A phenylalanine on an exposed strand near the C terminus marks this site on a helix-turn-helix transcriptional regulator from Acinetobacter. Beside it lie a largely hydrophobic helical surface and an N-terminal loop.

The target sequence is: MGKFDNMTFENLIIEAPEPEHIKDLRLDLGLTAAQAAKLAGITDGSLWTKYENGNRQPNKQTWTVFLLATGQHPNFKLESK

The starting minibinder, 85 residues long, is: SMTLTLINETTGLTVEANEETIDELVKEAKDLMSSGDYSQKESIKAVKKAMKKLGEPVEDEDVAILLFMIAILAVAKMLFAEDNN

The binder's first strand pairs with target Asn75 to Lys81, which includes that phenylalanine, Phe76, while its third helix crosses the target's helices. All structures and outcomes here are computed, not measured. Each round compares a mutation with the baseline, the best design so far, and only improvements are carried forward.

In the first round, p.Leu6Trp is predicted to bind worse than the baseline. Binder Leu6 rests against target Leu68 and Leu78, whereas tryptophan meets target Asn11, Asn75 and Phe76. The strand pairing slips, with binder Ser1 replacing Thr3 opposite target Lys81, which suggests that the indole is too large for the original fit.

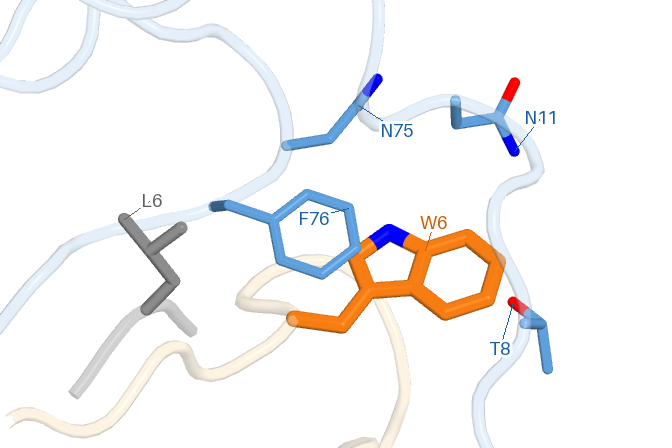
The p.Leu6Trp site, with the old binder laid onto the new pose, shows the old side chain in gray, the new in orange and target Thr8, Asn11, Asn75 and Phe76 in blue. These views use one predicted model apiece and draw its polar contacts as dashes; a bond that most other predictions lack is treated as absent in the text.

The p.Met69Thr mutation seems to do nothing to predicted binding. From the third helix, methionine reaches target Leu12, Ile13, Gln61, Thr64 and Val65, while threonine only grazes Val65 and Leu68. Binder Ile65 picks up target Ile13, perhaps offsetting some of the loss.

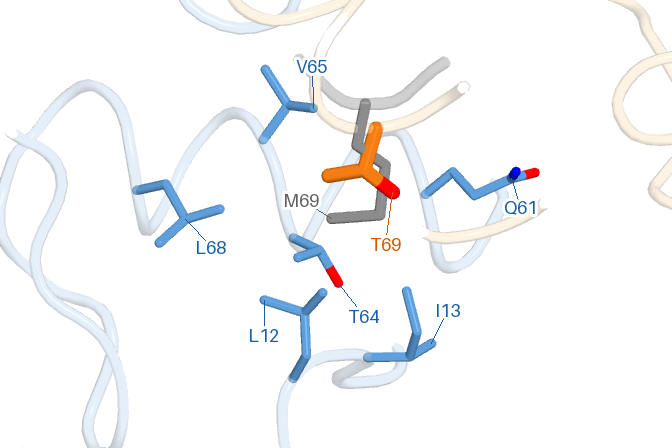
The p.Met69Thr site is shown with target Leu12, Ile13, Gln61, Thr64, Val65 and Leu68.

Variant p.Leu79Asp is computed to preserve affinity. Leucine, late in the third helix, lies against target Lys38, Gly41 and Thr43, and aspartate keeps no lasting contact. This packing apparently contributes little.

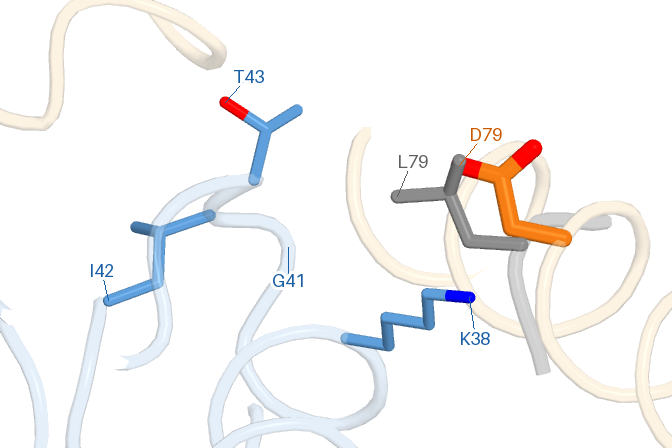
The p.Leu79Asp site is shown with target Lys38, Gly41, Ile42 and Thr43.

The modelled grip of p.Leu73Ser is about as tight as before. In the middle of the third helix, leucine contacts target Val65, Leu68, Ala69 and Leu78, a patch that the small, polar serine only skims. New contacts from binder Lys77 to target Ala69 and from binder Leu6 to target Phe76 may compensate.

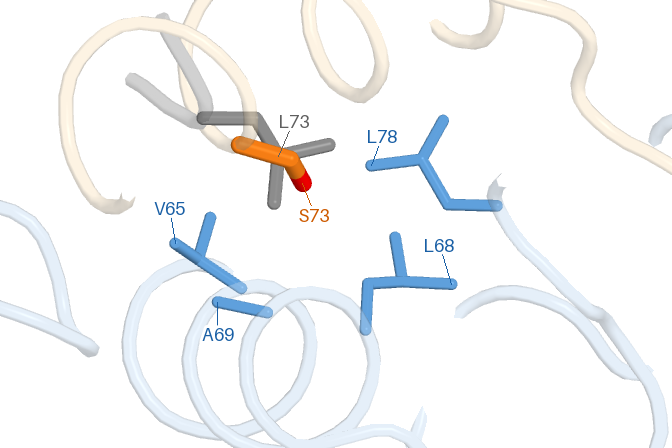
The p.Leu73Ser site is shown with target Val65, Leu68, Ala69 and Leu78.

With p.Ile65Leu in place, the target is predicted to be engaged as well as by the baseline. This third-helix isoleucine brushes target Ile13 and Gln61, and leucine brushes only Gln61, so the exchange of similar side chains probably disturbs little.

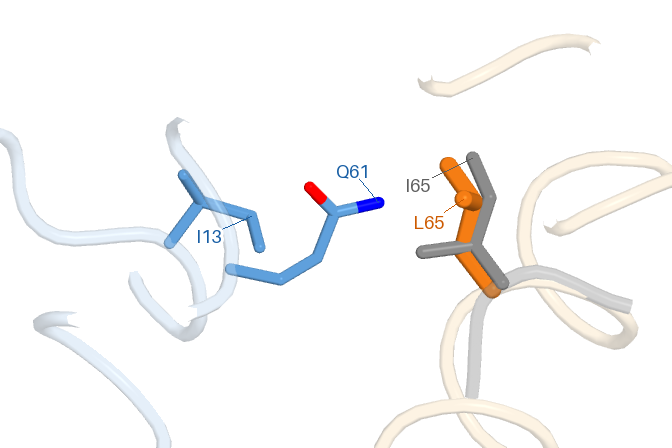
The p.Ile65Leu site is shown with target Ile13 and Gln61.

According to the prediction, p.Asn8Ile binds worse than the baseline. Both residues contact target Phe76 from the end of the first strand, but isoleucine cannot make asparagine's hydrogen bond to the backbone of target Thr8. The decline comes despite a new hydrogen bond from binder Lys77 to target Ser80, suggesting that this position prefers a polar group.

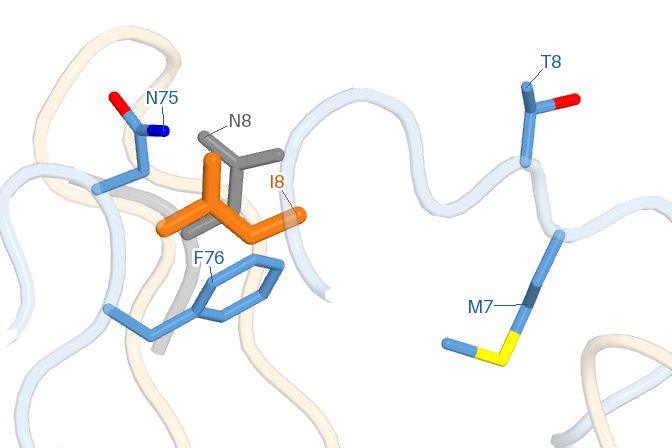
The p.Asn8Ile site is shown with target Met7, Thr8, Asn75 and Phe76.

The p.Leu73Val mutation seems to help predicted binding and enters the baseline. Valine retains leucine's contacts with target Val65, Leu68, Ala69 and Leu78. Elsewhere, binder Leu6 gains target Phe76, while binder Tyr38 and Leu66 lose target Asn59 and Phe9, respectively. A compact hydrophobic residue may fit more comfortably than leucine while keeping the packing that serine gives up.

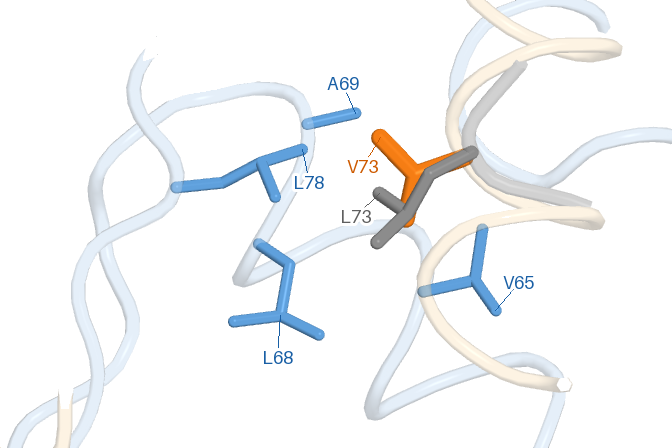
The p.Leu73Val site is shown with target Val65, Leu68, Ala69 and Leu78.

Variant p.Leu13Gln is classed as affinity-preserving in the prediction. On the second strand, leucine has no stable target contact in this baseline, whereas glutamine hydrogen-bonds to the backbone of target Asn6 and Thr8 and leans on Met7. These bonds may merely repay the cost of taking polar groups out of water.

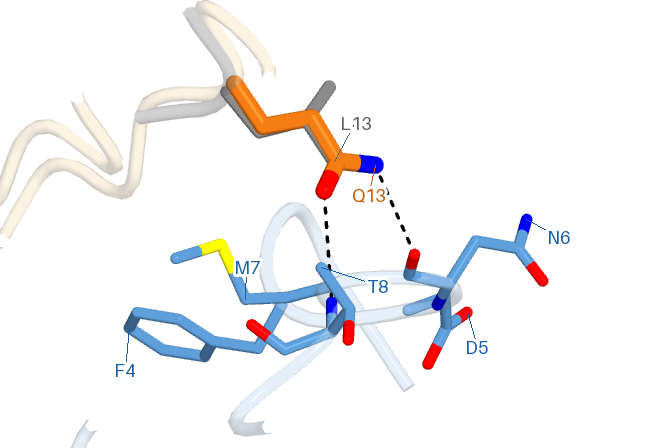
The p.Leu13Gln site is shown with target Phe4, Asp5, Asn6, Met7 and Thr8.

The predicted grip of p.Leu66Ala is tighter than before, and the mutation is kept. Leucine on the third helix contacts target Leu12 and Phe76, while alanine scarcely reaches Leu12. Binder Leu6 now meets target Leu12, binder Ile7 meets target Lys77, and the backbone of binder Tyr38 again bonds to target Asn59. Removing bulk plausibly lets the first strand settle.

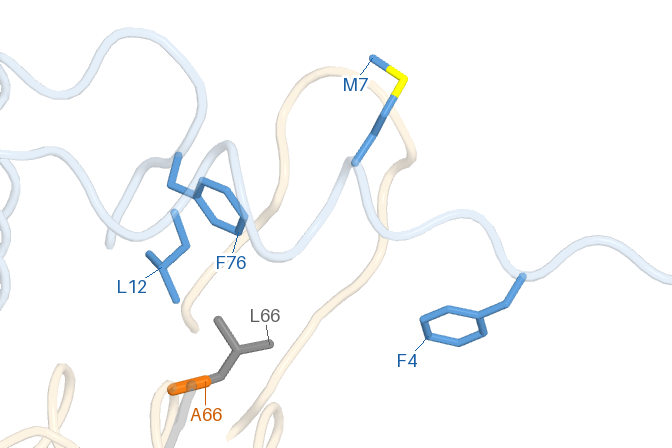
The p.Leu66Ala site is shown with target Phe4, Met7, Leu12 and Phe76.

With p.Asn8Asp in place, the target is engaged better in the model, and this variant becomes the baseline. Asparagine by now lacks its hydrogen bond to target Thr8, and both residues simply rest on target Phe76. Binder Ile7 and Glu9 lose packing against target Lys77 and Phe76, respectively. Aspartate adds a negative charge at similar size, but the contacts do not explain the gain.

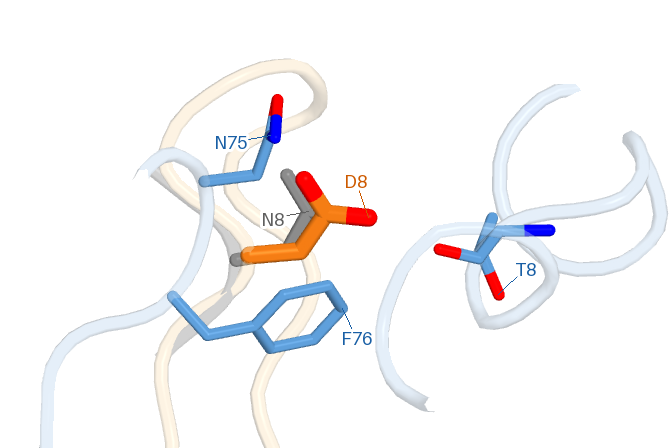
The p.Asn8Asp site is shown with target Thr8, Asn75 and Phe76.

The prediction has p.Phe80Leu binding worse than the baseline. Near the end of the third helix, phenylalanine spans target Leu31, Gln35 and Leu39. Leucine keeps Gln35 and Leu39 but misses Leu31, so the ring's reach appears to matter.

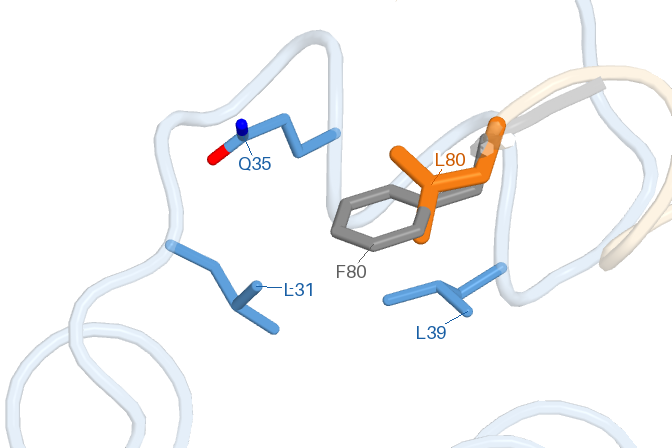
The p.Phe80Leu site is shown with target Leu31, Gln35 and Leu39.

The p.Thr3Phe mutation seems to hurt predicted binding. This first-strand position keeps its backbone hydrogen bond to target Lys81, and the ring adds packing there, while binder Gln40 loses target Gln61. The local contacts offer no clear cause, although threonine's β-branching may suit the strand better.

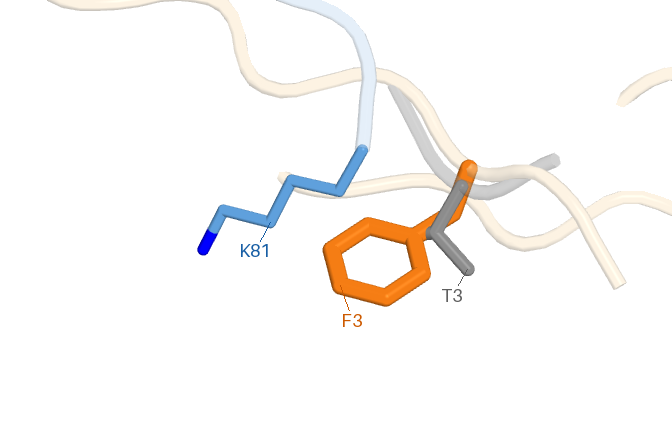
The p.Thr3Phe site is shown with target Lys81.

Variant p.Asp83Glu is computed to lower affinity. Aspartate at the tip of the third helix forms a salt bridge with target Lys38, whereas glutamate touches the lysine without bridging. Since the charge is unchanged, the extra methylene probably misplaces the carboxylate.

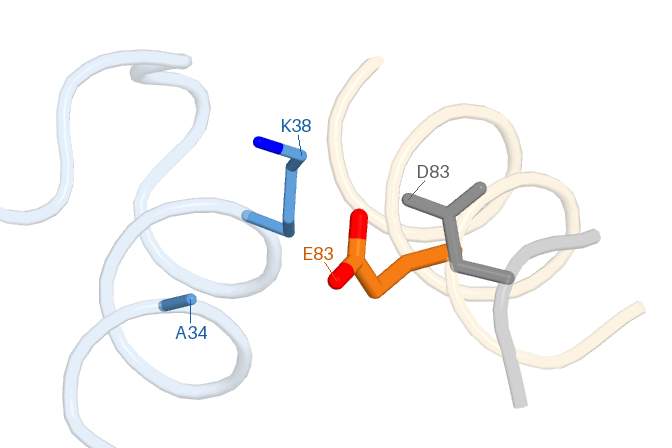
The p.Asp83Glu site is shown with target Ala34 and Lys38.

The modelled grip of p.Ser43Ala is looser than before. Serine on the second helix lightly touches target Gln61, and alanine has no persistent contact. Binder Gln40 also loses its packing against that glutamine, so the hydroxyl may help organize this polar patch.

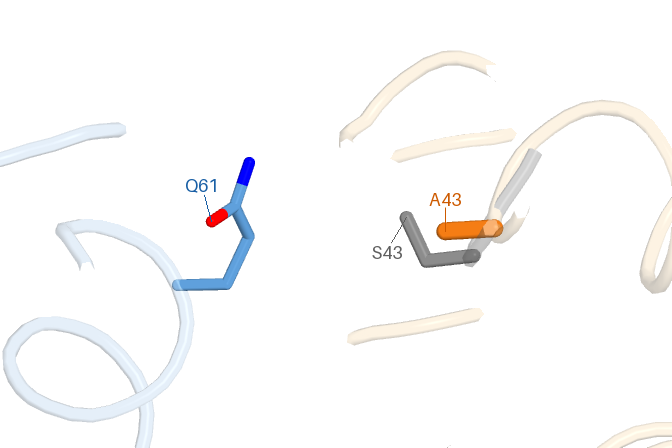
The p.Ser43Ala site is shown with target Gln61.

With p.Leu13Gln placed in the current baseline, predicted engagement is essentially unchanged. Glutamine trades leucine's faint contacts with target Thr8 and Phe9 for packing against target Met7, consistent with a tolerant position beside the loop.

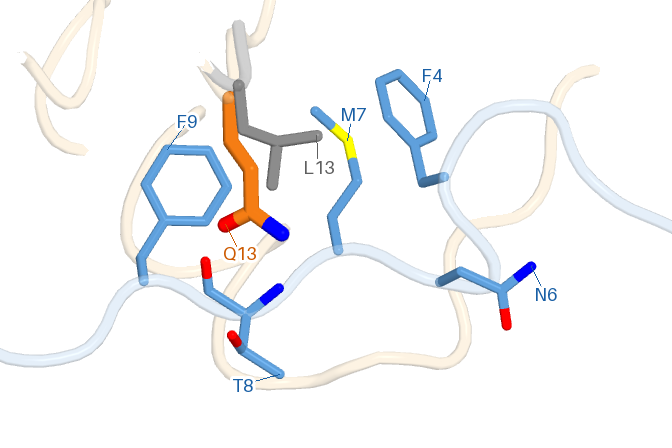
The p.Leu13Gln site is shown with target Phe4, Asn6, Met7, Thr8 and Phe9.

According to the prediction, p.Leu6Arg binds far worse than the baseline. Leucine sits among target Leu12, Leu68, Phe76 and Leu78, whereas arginine keeps only Phe76 and bonds to the backbone of target Glu10. The pose shifts, and binder Thr3 and Thr5 lose their strand pairing. The hydrophobic pocket apparently cannot house a long, charged side chain.

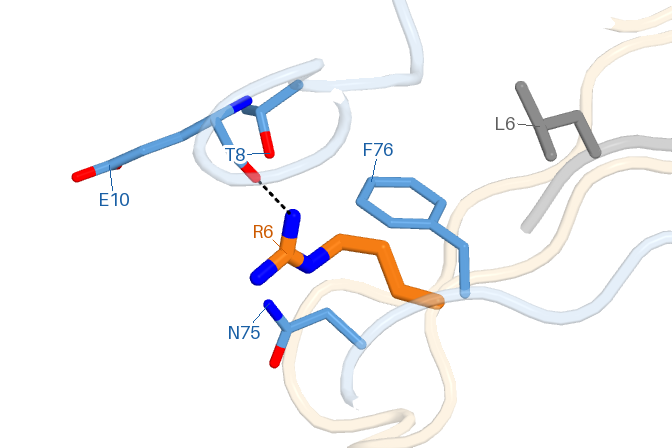
The p.Leu6Arg site is shown with target Thr8, Glu10, Asn75 and Phe76, the old binder laid onto the new pose.

The p.Leu6Val mutation appears to weaken predicted binding. Valine retains target Phe76 but loses Leu12, Leu68 and Leu78, and binder Val73 also parts from target Leu68. Although hydrophobic, valine is probably too short to fill the pocket.

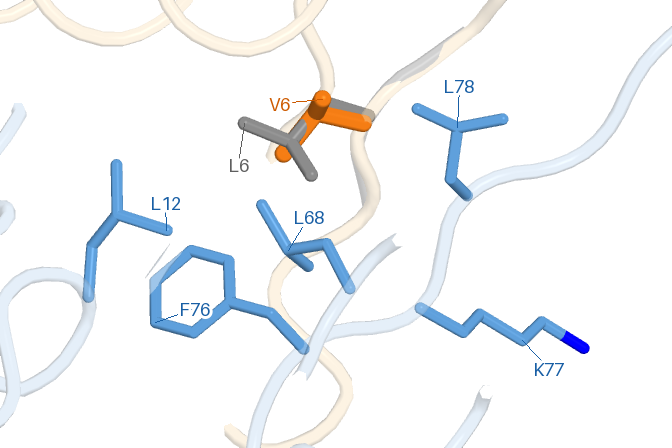
The p.Leu6Val site is shown with target Leu12, Leu68, Phe76, Lys77 and Leu78.

Variant p.Ile72Gly is predicted to enhance affinity and is retained. Isoleucine on the third helix presses on target Val65, which glycine hardly contacts. Hydrogen bonds appear from the backbones of binder Ser34 and Gly36 to target Thr43 and Asn59, respectively, and from binder Gln40 to target Gln61, although binder Leu6 and Val73 lose some packing. Removing the side chain may let the first helix and the following loop approach the target.

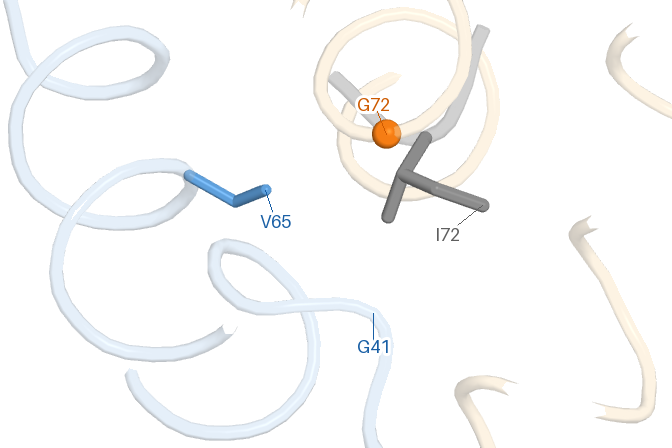
The p.Ile72Gly site is shown with target Gly41 and Val65.

The best design combines p.Asn8Asp, p.Leu66Ala, p.Ile72Gly and p.Leu73Val. It is predicted to bind far better than the start, with a confidently modelled interface.

Its sequence is: SMTLTLIDETTGLTVEANEETIDELVKEAKDLMSSGDYSQKESIKAVKKAMKKLGEPVEDEDVAIALFMIAGVAVAKMLFAEDNN

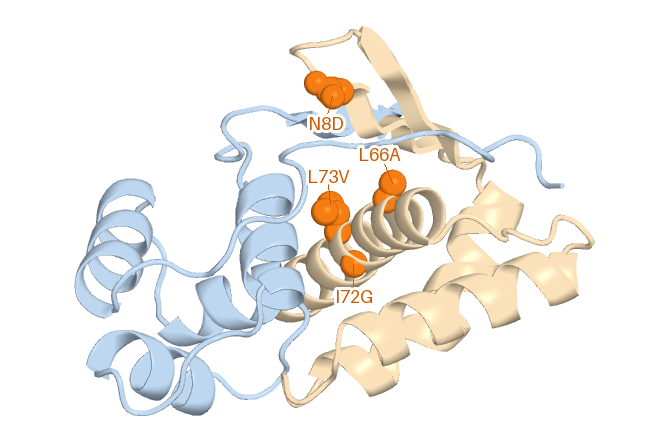
The whole final complex shows the target in pale blue and the binder in pale orange, with side chains that differ from the start as orange spheres.

The predictions favor a binder whose first strand stays in register with target Asn75 to Lys81. On that strand they prefer leucine at position 6 to tryptophan, valine and especially arginine, threonine at 3 to phenylalanine, and a small polar residue at 8, with aspartate the best of those tried. They also favor binder Phe80 reaching target Leu31, binder Asp83 bridging to target Lys38, and binder Ser43 near target Gln61, and even conservative replacements at these positions fare worse.

Along the third helix, the predictions favor less bulk, with alanine at 66, glycine at 72 and valine at 73. Binder positions 13, 65, 69 and 79 tolerate the mutations tried, so neither a new contact nor a lost one is by itself a reliable guide to predicted affinity.